Researcher: The target is a pyridoxamine 5'-phosphate oxidase family protein from a Gammaproteobacteria bacterium.

Target sequence: MTSIVEALDQYGNRPYLLTVGEDGPHTSHTRVALAGGGLTCPLSKSAAGNVRARPAVSFLWPAIEPGGYAIIMNGTVRHVDDGGDEPVASIDLSKAVFHRPGAPQPGHGGSCTSDCLPIQLYEVV

Starting nanobody, numbered sequentially: DVQLVESGGGSVQAGGSLRLSCAASGKTSSLFLAGWFRQAPGKEREGVAAGIVSNGNTYYADSVKGRFTVSLDNAENTVYLQMNSLKPEDTALYYCAAVESLDTRKITPDTLDYWGQGTQVTVSS

Backbone model:
């Protein structure tokens, strides 16, 4: 089971951030830092407006190589700190997975299923 | 303030099962995480299993993975621990514990604010 620390070491700290605006989704490249089992990231003007109204967010790290896993993390903005040069979101994560298309399953009539491997956000000691 | 009361402890032979319950009362809507900790005679208190209140995601100590299942019933303000394939080394006083927020990804006894009185689990050979 891969921890979030190991996942970020492997994939880096510059995913795409997806937010939901009044006019539809907004996607931007961002920088994240680990905070507990969640993330912090700076927000553009558009992203800040979006998350204040609609706090659900997603992060995407593309696969490093063809056929490899992407990382998908979904969460909710808990807080936006306006005290610095730019707003900073604190995000509570609800889902963190490695993801790629799966092989088709016999007898289902569908062509593909997702291959999802969970990322451990917390460690019980 | 939050009050936690455990029940369901007892004696069982190795290989047996027990289900612990933890009833929460008070300002339970503020809780971020609830879980189970244990302390065997002569040992330090350690984490067993925990769940995130808002999304139900669960985390386990390595020693109990595959044998124990934590679950949360937010409607009844109750957290459960299903313990299967019990071993003598699982003998301990089991505590329910909870916290309103975490700023670390490691869930240790020091990170929890609210504690129950404990319920004894004894597993005989």
């Amino acid at each position: 089971m891969t921890s979030i620390v190991e996942a970020l070491d492997q994939y880096g700290n510059r995913p795409y951030l997806l937010t939901v605006g009044e006019d539809g989704p907004h996607t931007s490249h961002t920088r994240v830092a680990l905070a507990g089992g969640g993330l912090t990231c700076p927000l553009s003007k558009s992203a800040a407006g979006n998350v204040r109204a609609r706090p659900a967010v997603s992060f995407l790290w593309p696969a490093i190589e063809p056929g490899g896993y992407a990382i998908i993390m979904n969460g909710t903005v808990r807080h936006v700190d306006d005290g610095g040069d730019e707003p900073v979101a604190s995000i509570d994560l609800s889902k963190a997975v490695f993801h790629r298309p799966g092989a088709p399953q016999p007898g289902h009539g569908g062509s593909c299923t997702s291959d999802c491997l969970p990322i451990q956000l917390y460690e019980v000691v | 303030d939050v009050q936690l009361v455990e029940s369901g402890g007892g004696s069982v032979q190795a290989g047996g099962s027990l289900r612990l319950s933890c009833a929460a009362s008070g300002k339970t809507s503020s809780l971020f995480l609830a879980g189970w900790f244990r302390q065997a005679p002569g040992k330090e208190r350690e984490g067993v299993a925990a769940g995130i209140v808002s999304n139900g995601n669960t985390y386990y100590a390595d020693s109990v993975k595959g044998r124990f299942t934590v679950s949360l019933d937010n409607a009844e303000n109750t957290v459960y621990l299903q313990m299967n394939s019990l071993k003598p080394e699982d003998t301990a006083l089991y505590y329910c514990a909870a916290v309103e927020s975490l700023d670390t990804r490691k869930i240790t006894p020091d990170t929890l604010d609210y504690w129950g009185q404990g319920t004894q689990v004894t597993v005989s050979s």

All structures and binding changes here are computed predictions, not laboratory measurements.

Give me a call on A50P/N55D: keep, cut, or indifferent?

Modeller: Cut; predicted binding worsens sharply. In the parent, these CDR2 residues only graze the target, A50 at V124 and N55 at L93 and S94. After the swaps, no reliable pose emerges. Proline may distort the backbone, or the new charge may be unwelcome, but the effects can't be separated.

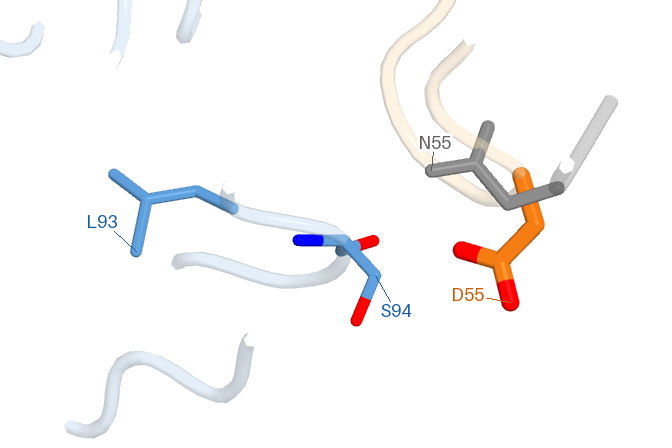
N55D beside target L93 and S94, with the old side chain gray, the new one orange and target residues blue. The close-ups each come from a single predicted structure, whose polar contacts are dashed; the text goes by what most predictions agree on, which may be fewer bonds.

Researcher: Is S54T harmful or helpful to the complex?

Modeller: Helpful in the prediction, so this design becomes the parent. Neither side chain at this CDR2 position contacts the target steadily, but neighbouring N55 gains a hydrogen bond to the target's L93 backbone. The branched threonine may help set the loop's shape.

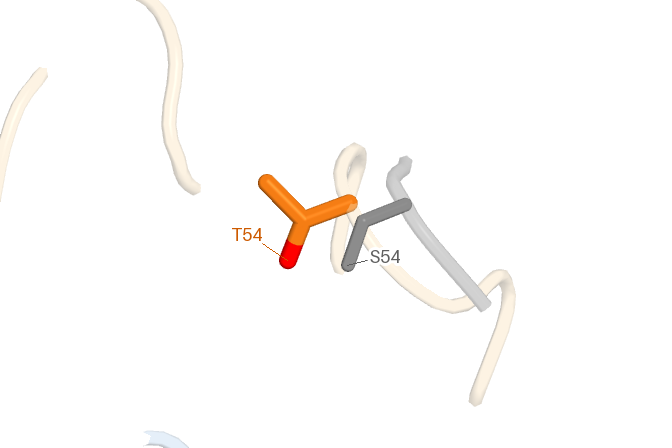
S54T, with no target residue near enough to draw.

Researcher: Does T104A/R105F weaken or strengthen the binder's grip?

Modeller: It greatly weakens the predicted grip. In CDR3, position 104 skims the target before and after. R105 rests against target V5 and forms a salt bridge with E123. Phenylalanine keeps the backbone bond to E123 and lies against target I4, L34, G37, G38, L121 and Y122, but cannot make the salt bridge. Binder N55 also loses its hold on target L93 and S94.

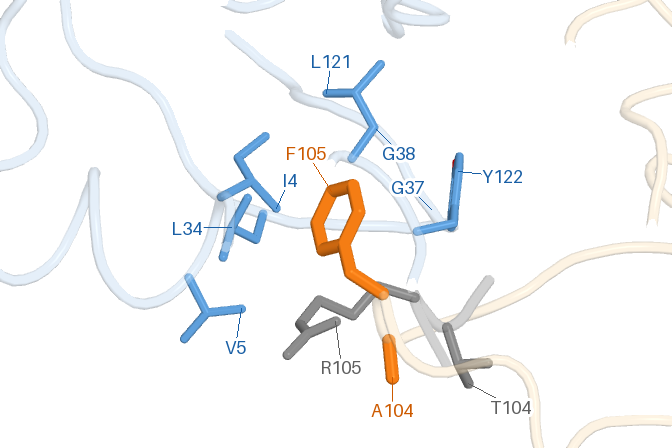
T104A/R105F, with target I4, V5, L34, L121 and Y122 among the residues drawn.

Researcher: Keep, cut, or indifferent on F32Y?

Modeller: Cut; modelled binding worsens. F32, in CDR1, packs against target Y122, whereas tyrosine hydrogen-bonds to it. That bond may not repay the lost packing and the cost of taking a hydroxyl out of water.

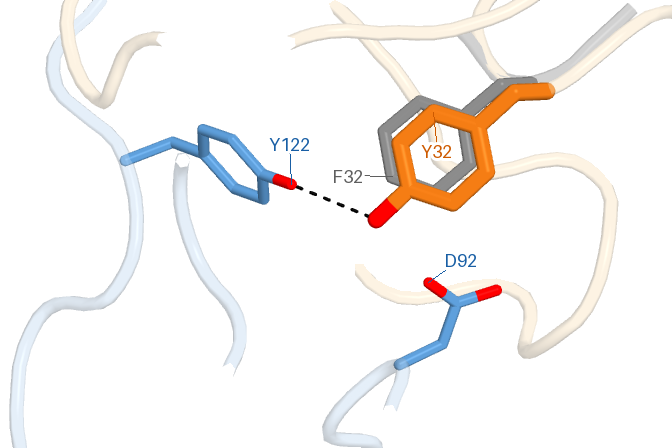
F32Y beside target D92 and Y122.

Researcher: Does Y59G/R105K harm or help?

Modeller: It is predicted to do great harm, leaving no dependable pose. Glycine removes the CDR2 ring that lies against target L121 and Y122. Lysine keeps the charge that R105 offers target E123, with less reach and fewer hydrogen-bond donors. Either swap could be responsible.

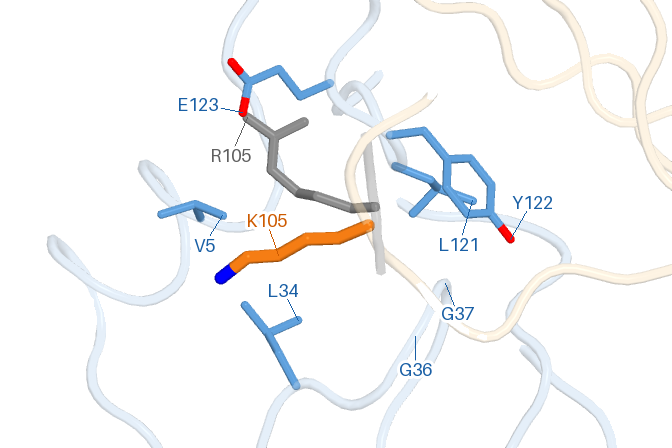
R105K, with target V5, L34, L121, Y122 and E123 among the residues drawn.

Researcher: Does K106V loosen or tighten the grip?

Modeller: Neither; the computed grip is essentially unchanged, and the parent stays. This CDR3 lysine only brushes target E123 and V125. Valine packs against V125, but binder T108 stops doing so, which may cancel the gain.

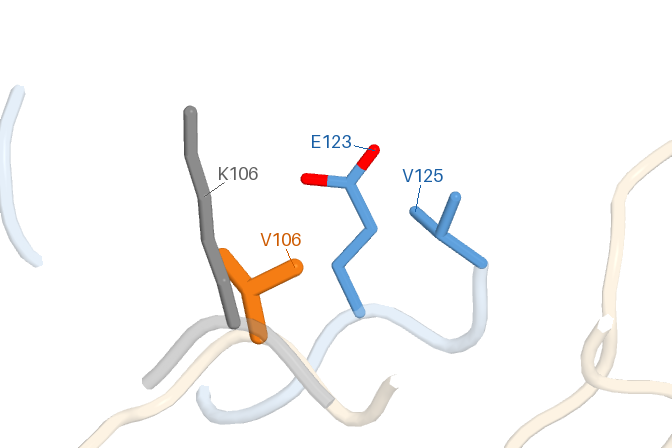
K106V beside target E123 and V125.

Researcher: What is your call on N57L?

Modeller: Cut; predicted binding worsens. N57, in CDR2, hydrogen-bonds to the backbone of target S94. Leucine is similar in size but has no polar group to make that bond, and it hardly reaches target S94 and L121.

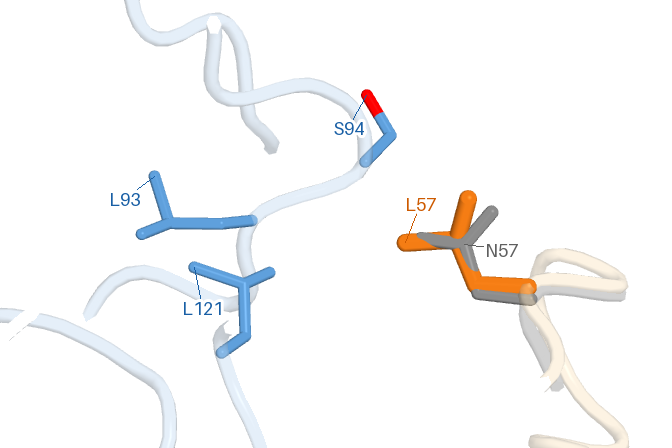
N57L beside target L93, S94 and L121.

Researcher: Is N57S harmful or helpful?

Modeller: Very harmful in the prediction. Serine is polar but probably too short to replace the amide's bond, and only grazes target S94. The salt bridge from binder R105 to target E123 also disappears.

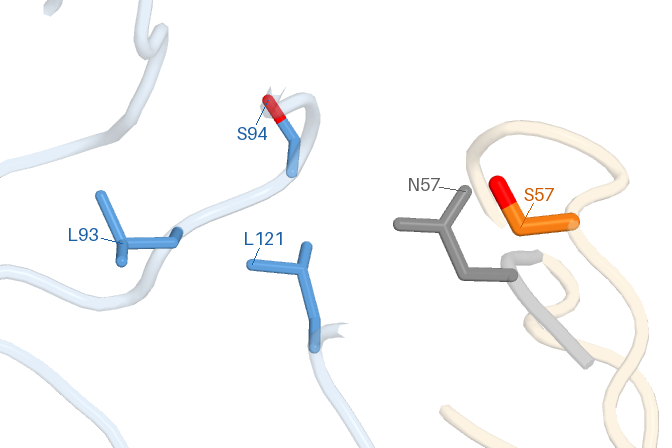
N57S beside target L93, S94 and L121.

Researcher: Does R105F alone weaken or strengthen the grip?

Modeller: It weakens the modelled grip. The ring again spreads over the patch around target I4, L34 and Y122, and binder L102 gains a backbone bond to target G37. Yet the E123 salt bridge goes, as do binder N55's contacts with target L93 and S94, so broader packing brings no net gain. The drop is smaller than with T104A included, suggesting that the alanine carries its own cost.

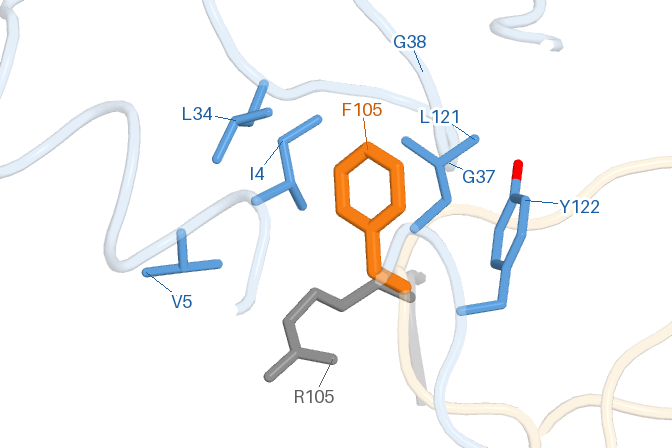
R105F, with target I4, V5, L34, L121 and Y122 among the residues drawn.

Researcher: Keep, cut, or indifferent on N55V?

Modeller: Cut; predicted binding falls steeply. Valine preserves the asparagine's packing against target S94 but loses its hydrogen bond to the L93 backbone. Binder F32 picks up target D92, while R105 loses its salt bridge. A purely nonpolar side chain seems a poor match here.

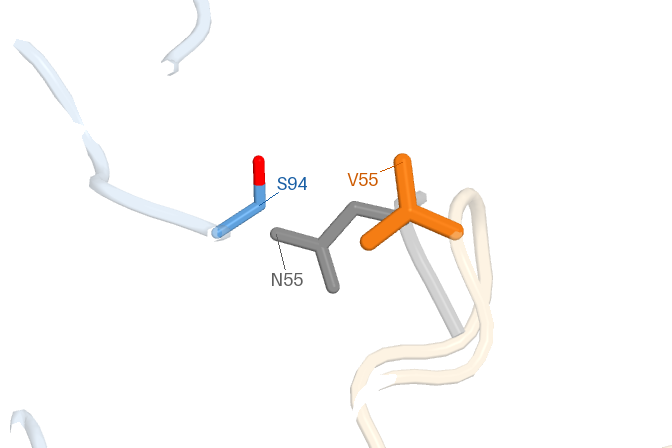
N55V beside target S94, with the old binder overlaid on the new pose.

Researcher: Does N55T/T108S harm or help the complex?

Modeller: It helps in the prediction, and both swaps enter the parent. T55 gives up the bond to target L93 but packs against D92 as well as S94, and binder T54 now hydrogen-bonds to D92. In CDR3, S108 touches target V125 just as threonine does. The new contacts cluster in CDR2, though neither swap can take sole credit. R105's salt bridge is lost here too, so it is apparently dispensable.

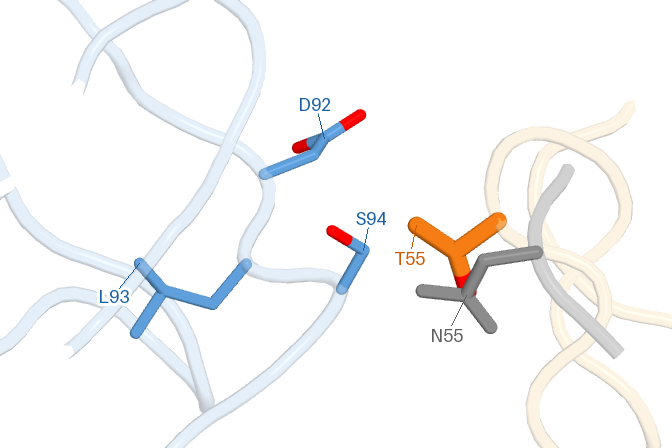
N55T beside target D92, L93 and S94.

Researcher: Does I107A weaken or strengthen the hold on the target?

Modeller: It greatly weakens the predicted hold. I107, in CDR3, makes backbone bonds with target E123 and V125 while its side chain packs against Y122 and V124. Alanine keeps the bonds and loses the packing, so hydrophobic bulk probably matters. Binder T54 also loses its bond to target D92, and new contacts from binder I52, T55 and S101 don't compensate.

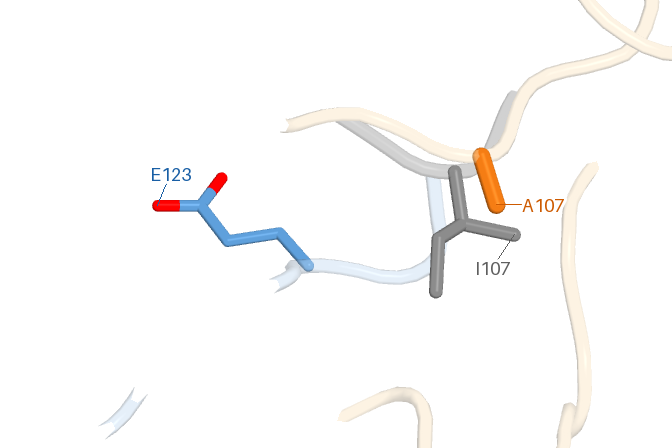
I107A beside target E123, with the old binder overlaid on the new pose.

Researcher: Give me a call on F32Y/S101N.

Modeller: Cut; computed binding worsens. Tyrosine again exchanges packing against target Y122 for a hydrogen bond, and CDR3 position 101 has no lasting target contact as either residue. The result matches F32Y alone in the earlier parent, with no sign of rescue by S101N.

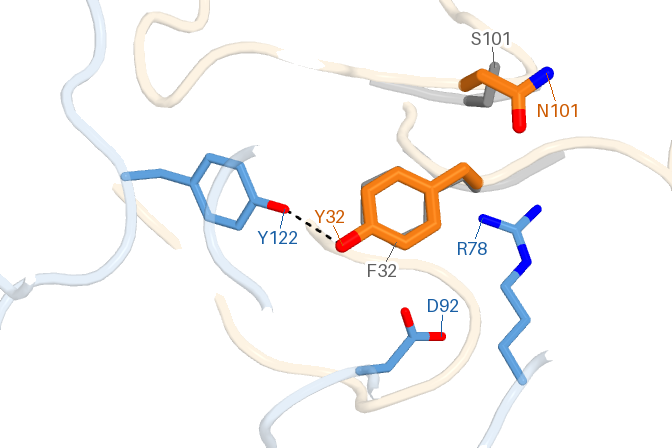
F32Y/S101N beside target R78, D92 and Y122.

Researcher: Is F32M/I52L harmful or helpful?

Modeller: Harmful, as modelled. Methionine leaves target Y122 for R78, while leucine keeps CDR2 position 52 against Y122. Binder T54 gains packing against target R78 and D92. These contacts don't explain the decline or show which swap causes it.

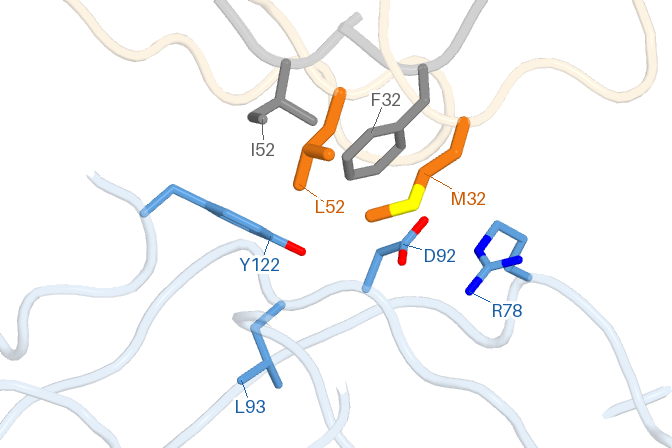
F32M/I52L beside target R78, D92, L93 and Y122.

Researcher: Does F32H weaken or strengthen the grip?

Modeller: It strengthens the predicted grip, and this design becomes the parent. Histidine gives up phenylalanine's contact with target Y122 to pack against R78 and hydrogen-bond to D92. Binder I52 also settles against D92, and T54 against R78. A compact polar ring seems to suit this charged pair: tyrosine bonds to Y122 instead, and methionine reaches R78 without bonding to D92.

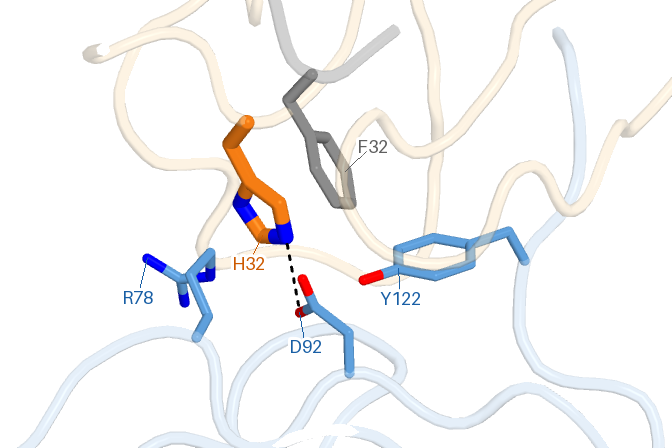
F32H beside target R78, D92 and Y122.

Researcher: Keep, cut, or indifferent on T55S?

Modeller: Cut; predicted binding is much worse. Without the methyl group, position 55 still touches target S94 but loses D92. Binder H32 loses both R78 and D92, and I52 loses D92. Threonine's shape seems to support this whole cluster, and since valine fares badly in an earlier parent, its hydroxyl probably matters too.

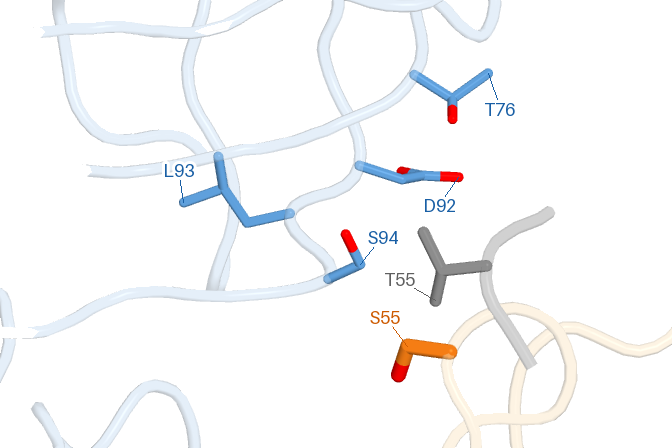
T55S beside target T76, D92, L93 and S94.

Researcher: Does N57D harm or help?

Modeller: It is predicted to harm the complex greatly. Aspartate keeps asparagine's shape but lacks its hydrogen-bond donor and adds a negative charge. The bond to the target's S94 backbone goes, along with H32's contacts to target R78 and D92. New packing of binder Y59 against target Q120, and R105 against L34, doesn't make up for it. With leucine and serine also losing that bond, the amide looks important.

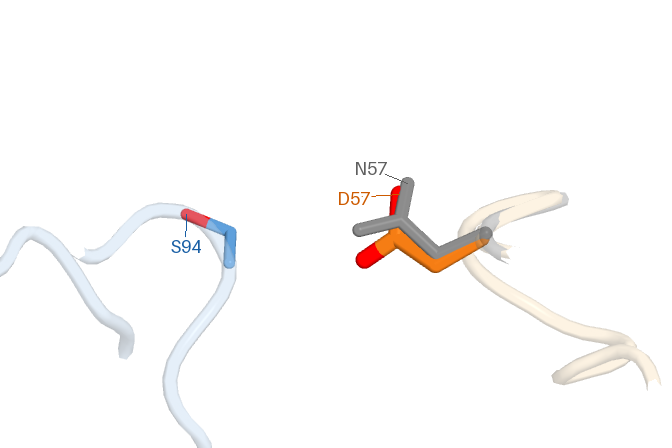
N57D beside target S94, with the old binder overlaid on the new pose.

Researcher: Does K106P loosen or tighten the grip?

Modeller: It greatly loosens the modelled grip. Lysine lies against target V125 in this parent, and with proline no trustworthy pose remains. Valine is tolerated earlier, so the likely problem is proline constraining the backbone between R105 and I107, which both hydrogen-bond to the target's main chain.

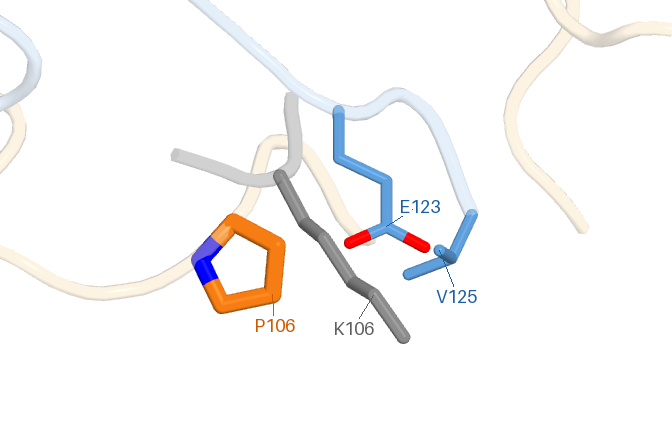
K106P beside target E123 and V125.

Researcher: Which design comes out best overall?

Modeller: The one carrying F32H/S54T/N55T/T108S. Its predicted binding is far better than the start's, and its modelled interface is confident.

Final sequence: DVQLVESGGGSVQAGGSLRLSCAASGKTSSLHLAGWFRQAPGKEREGVAAGIVTTGNTYYADSVKGRFTVSLDNAENTVYLQMNSLKPEDTALYYCAAVESLDTRKISPDTLDYWGQGTQVTVSS

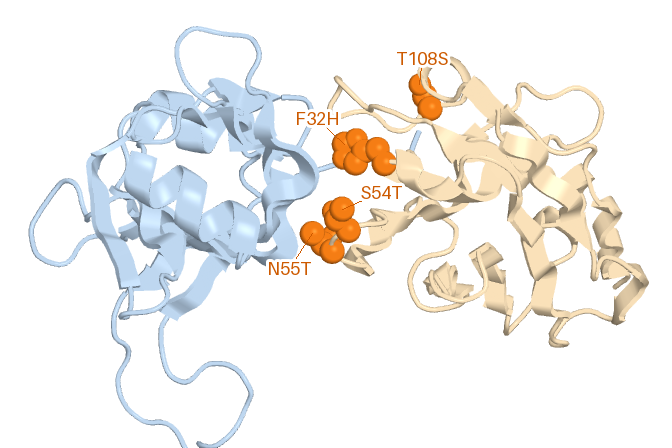
The whole final complex, with the target pale blue, the binder pale orange and side chains that differ from the start as orange spheres.

Researcher: So what does this target want from a binder?

Modeller: The predictions favor holding two areas together. At the target's C-terminal tail, binder R105, I107 and framework G47 make backbone bonds to E123 and V125, while I52, Y59, L102 and I107 surround Y122 with nonpolar surface. Position 107 needs hydrophobic bulk. Arginine is favored over phenylalanine at 105, where it finally hydrogen-bonds to target Q120 and the L121 backbone, without the salt bridge. Position 106 tolerates lysine or valine.

Around target R78, D92 and S94, the predictions favor precisely sized polar side chains: histidine at binder position 32, threonines at 54 and 55, and asparagine at 57. They argue against tyrosine at 32, valine or serine at 55, losing the amide at 57, trimming 107 to alanine, and proline at 106.